# Editing a minibinder against Protein yippee-like

Target, Protein yippee-like: MGLAYNIYLNSKRIYGCKICKTHLADHDEIISRNFRGQHGKAFLFNSVVNVQLGEAGERNMITGRHVVRDVSCRQCKEVVGWKYDRAYESTEKYKEGKYILEQELMCQVS

Starting binder: DFYAEVKRRAKEIARRLVEEQGDTPRGLKVLAPRIKALHQLYMSMPGESKAKEATSEAHQGLIDLYEELAPEAKGRYN

Here is the predicted structure of the unmutated complex.
């Protein structure tokens, strides 16, 4: 495709960037609501749209060492969460390739 | 409400456990595996239920305590 376009989700419950309302994720893609980020509660998603990934970096978390990237809204460039590239602990491998969006950095769009 | 009370009680119980260790670093070492265990318990529960939501609130309460004791850990929970 010669041009980049934002993806518009067409499901019943959609989350968007709190600042610019760009669609980020489908509610049906939530894996877990039991995560915590810098701004409070966070949701683990199987997939997201309209995001831009930062550089990979190691982060020591309570659950062990991980490699993560910042996840930013493609439209307004605000960081909205992170992506797990790698989890070193076997019990944490289910996160690999998955996305965190922080509840306070997104809003529900109709 | 019930879930706020679950969170508060979980934090209170965890605080007593941490204080029993004699210092903050030892307390955090005991607290961290319990945060992980609560998350794993949550993930093991099927569907949606009051028990599953209560487990999530207890998890958040322990994280609140961890963050209070180690502010540098903010954003590094799971």
């Amino acid at each position: 495709m010669g041009l980049a376009y934002n993806i518009y989700l067409n499901s019943k419950r959609i989350y968007g960037c709190k600042i610019c309302k760009t669609h980020l994720a489908d509610h049906d893609e939530i894996i877990s609501r039991n995560f915590r980020g810098q701004h409070g509660k966070a949701f683990l998603f199987n997939s997201v749209v309209n995001v831009q990934l930062g550089e990979a970096g190691e982060r020591n978390m309570i659950t062990g060492r991980h490699v993560v990237r910042d996840v930013s809204c493609r439209q307004c460039k605000e960081v909205v969460g992170w992506k797990y590239d790698r989890a070193y602990e076997s019990t944490e491998k289910y996160k690999e390739g998955k996305y965190i969006l922080e509840q306070e950095l997104m809003c529900q769009v109709s | 409400d019930f879930y706020a009370e679950v969170k508060r009680r979980a934090k209170e119980i965890a605080r007593r456990l941490v204080e029993e260790q004699g210092d903050t670093p030892r307390g955090l070492k005991v607290l961290a595996p319990r945060i992980k265990a609560l998350h794993q318990l949550y993930m093991s529960m099927p569907g949606e239920s009051k028990a599953k939501e209560a487990t999530s609130e207890a998890h958040q309460g322990l994280i609140d305590l961890y963050e209070e004791l180690a502010p540098e850990a903010k954003g590094r929970y799971n």

All structures and changes in binding described here are computed, and none has been confirmed by measurement.

## p.Ser56Phe

With p.Ser56Phe, the binder is predicted to underperform the parent sequence, meaning the best design so far. Ser56, in helix 3, hydrogen-bonds to target Asn34. Phenylalanine cannot make that bond and may crowd the site, although this candidate yields no reliable complex to inspect.

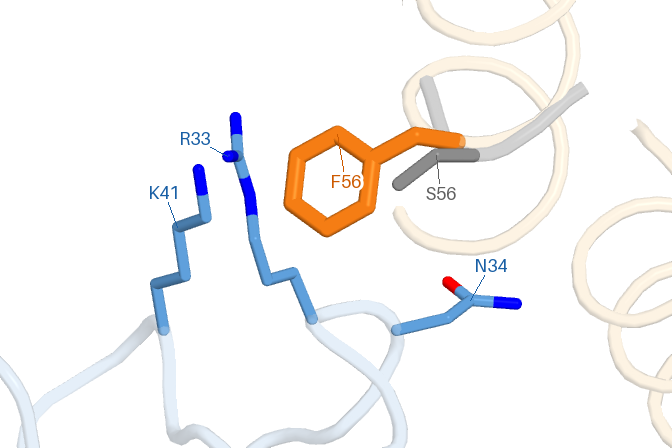
The p.Ser56Phe edit, with the old side chain gray, the new one orange and target Arg33, Asn34 and Lys41 blue. The close-ups each come from a single predicted structure, whose polar contacts are dashed; the text counts only contacts that most of the models share.

## p.His59Ser

For p.His59Ser, the prediction is far worse binding. His59, also in helix 3, lies against target Asn34 and hydrogen-bonds to it. Serine is probably too short to do both, but the candidate's placement is uncertain.

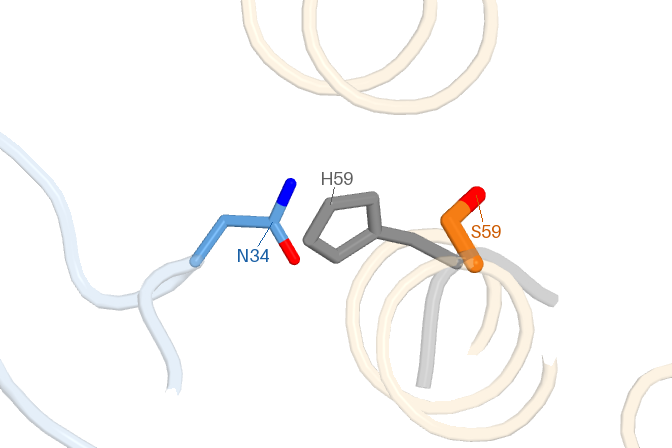
The p.His59Ser candidate laid onto the parent's pose, beside target Asn34.

## p.Asn78Lys

In this binder, p.Asn78Lys is expected to hinder binding. Asn78 ends the C-terminal loop, touching target Phe35 and hydrogen-bonding to the backbone of target Asn34 and Arg36. No dependable pose emerges with lysine, whose long, charged side chain may be a poor substitute for a compact amide.

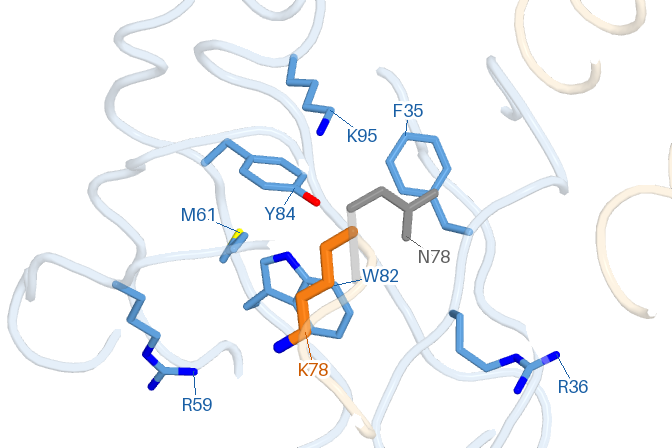
The p.Asn78Lys edit among target residues including Phe35, Arg36, Tyr84 and Lys95.

## p.Ile63Val

The edit p.Ile63Val amounts to a neutral change in predicted binding and is not kept. Both side chains rest against target Arg36 from helix 3, suggesting that isoleucine's extra carbon contributes little. Binder Tyr42 gains a hydrogen bond to the backbone of target Arg33, without evident benefit.

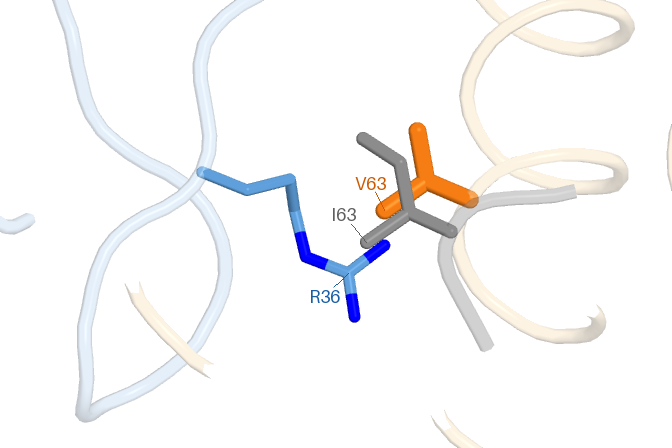
The p.Ile63Val edit beside target Arg36.

## p.Arg76Ile and p.Asn78Gln

The expectation is that p.Arg76Ile with p.Asn78Gln leaves binding about unchanged, so the parent sequence stands. Loop position 76 keeps its backbone hydrogen bond with target Ile62. Gln78 loses bonds to target Asn34 and Thr63 but still reaches the target's Arg36 backbone, while binder Gln60 gains a bond to target Asn34. Retaining an amide may be why glutamine is tolerated.

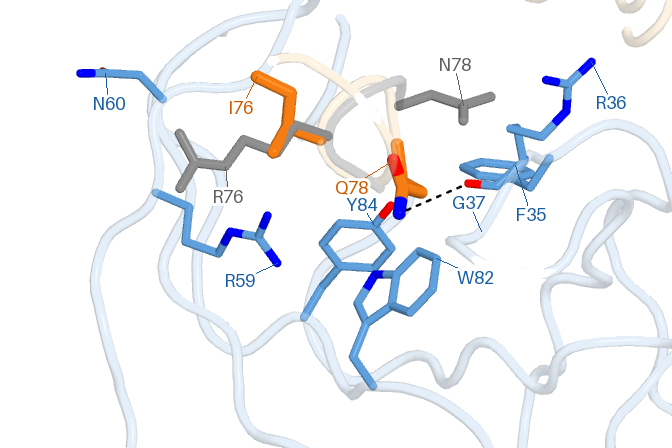
The p.Arg76Ile and p.Asn78Gln edits near target Phe35, Arg36, Arg59 and Asn60.

## p.Gln60Phe and p.Arg76Phe

With p.Gln60Phe and p.Arg76Phe, the binder is predicted to outperform the parent sequence, and both edits are carried forward. In helix 3, position 60 trades a hydrogen bond to target Arg36 for broad contact with target Asn34, Phe35, Arg36 and Lys41. Phe76 keeps the backbone bond and adds contact with target Arg59. Aromatic rings suit the flat faces of arginines, which may offset the loss of binder Lys36's hydrogen bond to target Thr91.

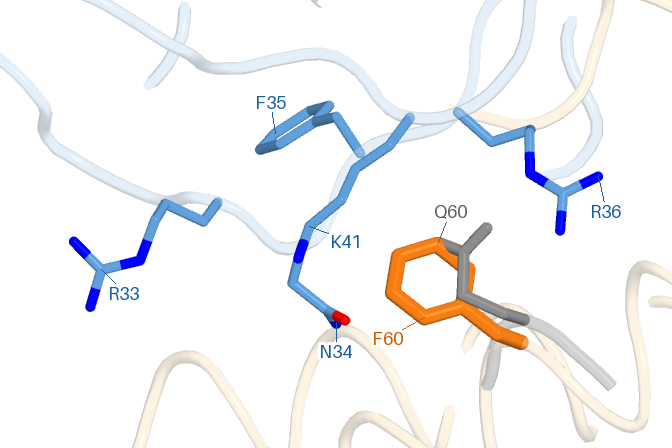
The p.Gln60Phe edit with target Arg33, Asn34, Phe35, Arg36 and Lys41.

## p.Phe76Arg

For p.Phe76Arg, the computed verdict is worse binding. The restored arginine bonds to the backbone of target Asn60, but the contact with target Arg59 and the backbone bond with target Ile62 disappear. This reversal isolates a contribution from Phe76 when Phe60 is present, plausibly because a ring suits Arg59 better than another positive charge does.

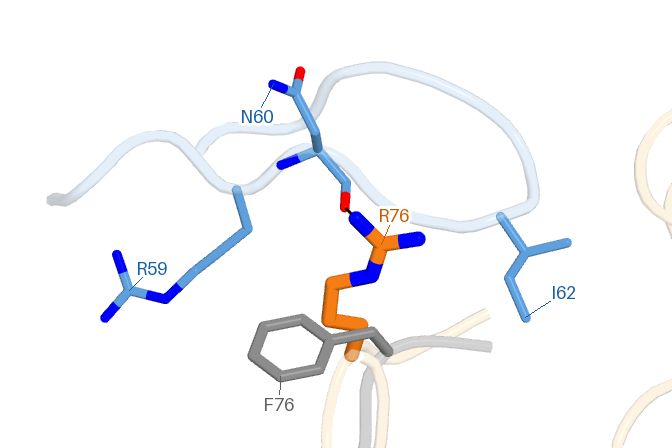
The p.Phe76Arg edit with target Arg59, Asn60 and Ile62.

## p.His39Thr and p.Ser56His

In this binder, p.His39Thr with p.Ser56His is expected to hinder binding severely. His39, in helix 2, hydrogen-bonds to target Asn34 and Tyr94 and touches target Phe35, while Ser56 also bonds to Asn34. Shortening one side chain and enlarging the other may spoil that fit, but the complex cannot be modelled reliably and neither edit can be blamed alone.

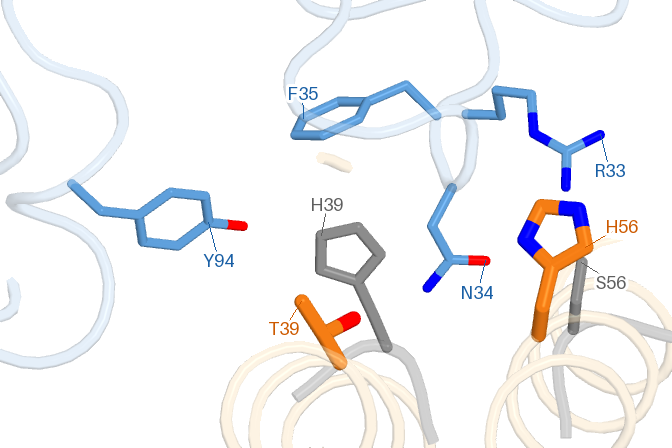
The p.His39Thr and p.Ser56His edits with target Arg33, Asn34, Phe35 and Tyr94.

## p.Glu57Asp

The edit p.Glu57Asp is a predicted setback. Neither residue at this helix 3 position holds a lasting contact with the target, so contacts do not explain the result. Aspartate's lower helix propensity is one possible cause.

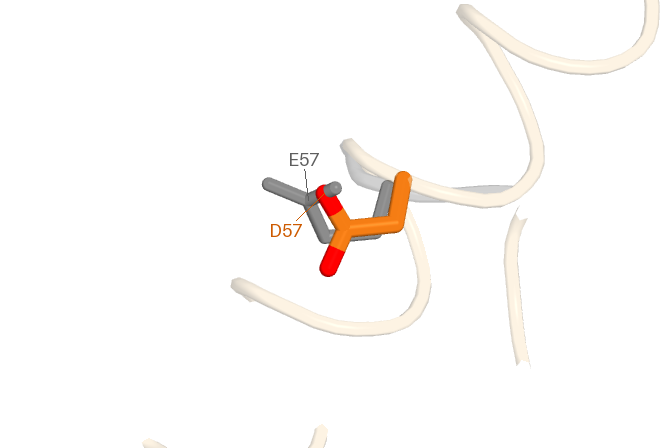
The p.Glu57Asp edit, with no target residue close enough to draw.

## p.Ile63Thr

The expectation is that p.Ile63Thr strengthens binding greatly, and it joins the parent sequence. Threonine stays against target Arg36 and adds a hydrogen bond to it. Since the similarly sized valine is neutral in an earlier background, the hydroxyl is the likely advantage. Elsewhere, binder Gly75 gains a backbone bond to target Arg59, and binder His39 no longer presses against target Asn34.

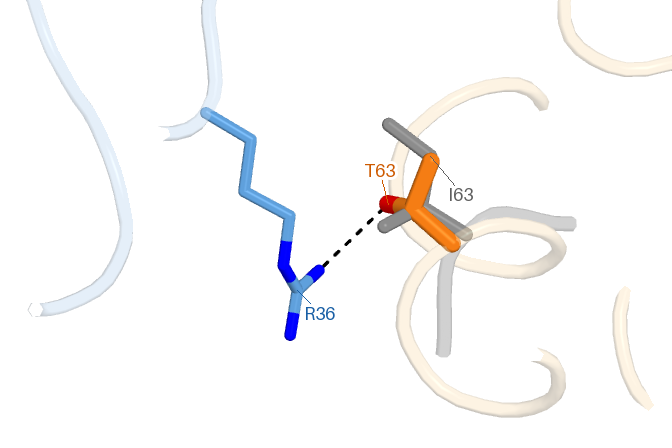
The p.Ile63Thr edit beside target Arg36.

## p.Asn78Ile

With p.Asn78Ile, the binder is predicted to fall far short of the parent sequence. Isoleucine still touches target Phe35, but the hydrogen bonds to target Asn34, Arg36 and Lys95 vanish. Binder Gly75, Phe76 and Tyr77 also lose their backbone bonds to the target, suggesting that the amide anchors the whole loop.

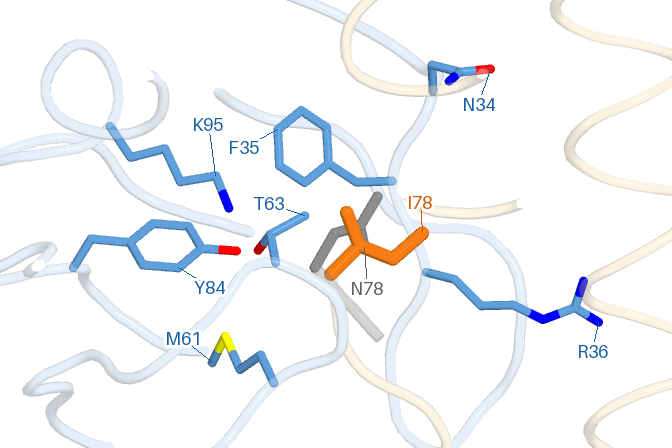
The p.Asn78Ile edit among target residues including Asn34, Phe35, Arg36 and Lys95.

## p.Lys36Ile and p.Phe76Gln

For p.Lys36Ile with p.Phe76Gln, the prediction is far worse binding. Position 36, in helix 2, loses its salt bridge with target Glu89 and its contact with target Ile62. Gln76 lacks the ring's contact with target Arg59, and binder Gly75 and Tyr77 lose backbone bonds. Either edit, or both, could be responsible.

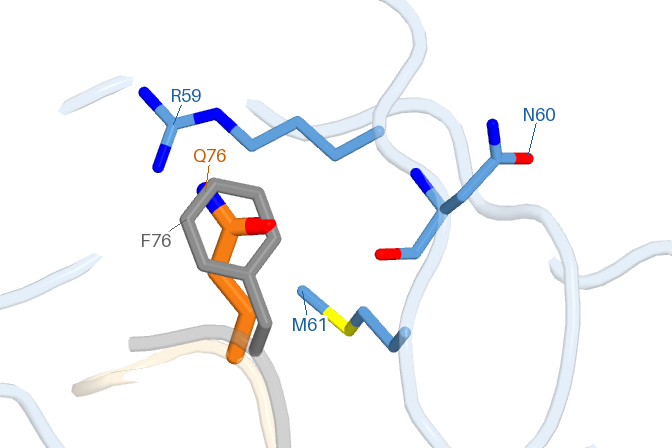
The p.Phe76Gln edit with target Arg59, Asn60 and Met61.

## p.Met43Glu

In this binder, p.Met43Glu is expected to help binding and is retained. Methionine in helix 2 rests against target Ser32 and Tyr94. Glutamate keeps the tyrosine contact and hydrogen-bonds to Ser32, probably a better match for that polar residue. Binder His39 also trades its bonds to target Asn34 for a bond to target Glu92 and contact with target Thr63.

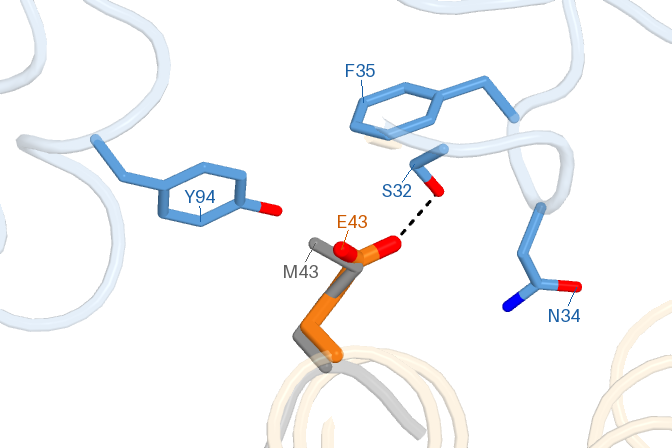
The p.Met43Glu edit with target Ser32, Asn34, Phe35 and Tyr94.

## p.Thr63Tyr and p.Glu67Trp

Together, p.Thr63Tyr and p.Glu67Trp amount to a large predicted setback. Both helix 3 rings touch target Arg36, but at the cost of threonine's hydrogen bond and glutamate's salt bridge to it. Binder Lys7 now brings a like charge near that arginine, and binder Lys36 loses its salt bridge. Bulk appears not to compensate for lost polar partners, though the edits' shares are unknown.

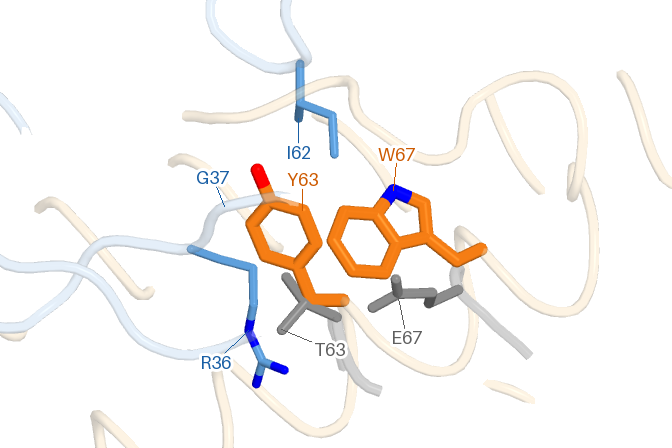
The p.Thr63Tyr and p.Glu67Trp edits with target Arg36, Gly37 and Ile62.

## p.Ile35Pro

The expectation is that p.Ile35Pro weakens binding sharply. Ile35 sits against target Ile62, which proline only grazes. Proline may also distort helix 2, consistent with binder His39 switching back to target Asn34 and binder Glu43 losing contact with target Tyr94.

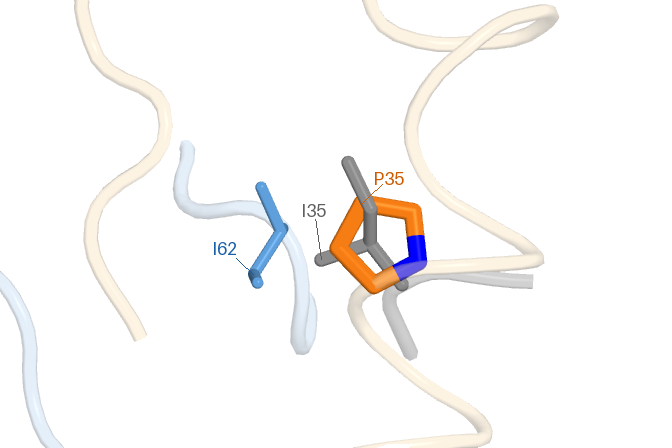
The p.Ile35Pro edit beside target Ile62.

## p.Glu43Tyr and p.Tyr77Leu

With p.Glu43Tyr and p.Tyr77Leu, the binder is predicted to underperform the parent sequence by a wide margin. Tyr43 keeps the bond to target Ser32 and adds contacts with target Asn34 and Phe35. In the loop, however, Leu77 loses contact with target Arg36 and the backbone bond with target Thr63. Binder His39 and His59 also release target Phe35 and Asn34, respectively. Crowding by Tyr43, a looser loop or both could explain the decline.

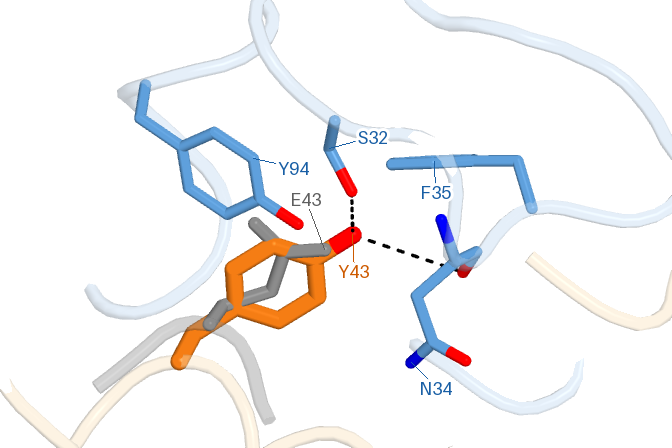
The p.Glu43Tyr edit with target Ser32, Asn34, Phe35 and Tyr94.

## The resulting design

The best design carries p.Met43Glu, p.Gln60Phe, p.Ile63Thr and p.Arg76Phe. Its interface is modelled with confidence, and it is predicted to bind far better than the starting binder.

Final binder: DFYAEVKRRAKEIARRLVEEQGDTPRGLKVLAPRIKALHQLYESMPGESKAKEATSEAHFGLTDLYEELAPEAKGFYN

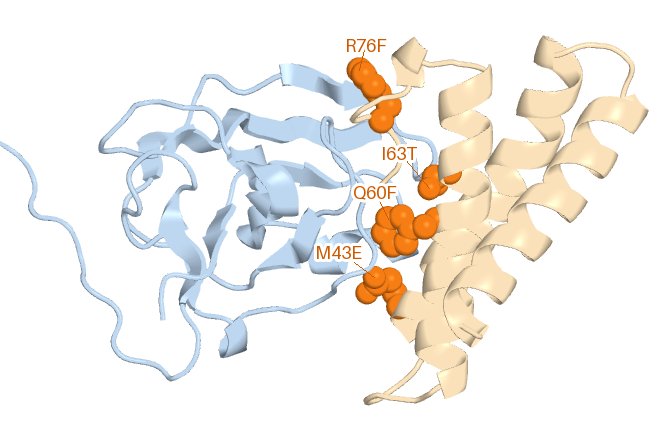
The final complex, with the target pale blue, the binder pale orange and side chains that differ from the start as orange spheres.

## What the target favors

The predictions favor surrounding target Arg36 with complementary side chains from helix 3: a small hydroxyl-bearing residue at position 63 and acids at 64 and 67. Phe60 adds an aromatic surface, although its separate benefit is not established. Target Asn34 appears well served by the polar binder residues Ser56 and His59.

On helix 2, the favored arrangement pairs hydrophobic Ile35 with target Ile62, positive Lys36 with target Glu89, His39 with target Glu92 and Tyr94, and Glu43 with target Ser32. The binder's terminal loop does best with aromatic residues at 76 and 77 and an amide at 78, alongside its backbone hydrogen bonds.

The predictions argue against proline within helix 2, aspartate at binder position 57, bulk at 56, a short side chain at 59, and lysine or isoleucine at 78. More generally, they favor adding contacts that leave the salt bridges and the loop's anchoring bonds intact.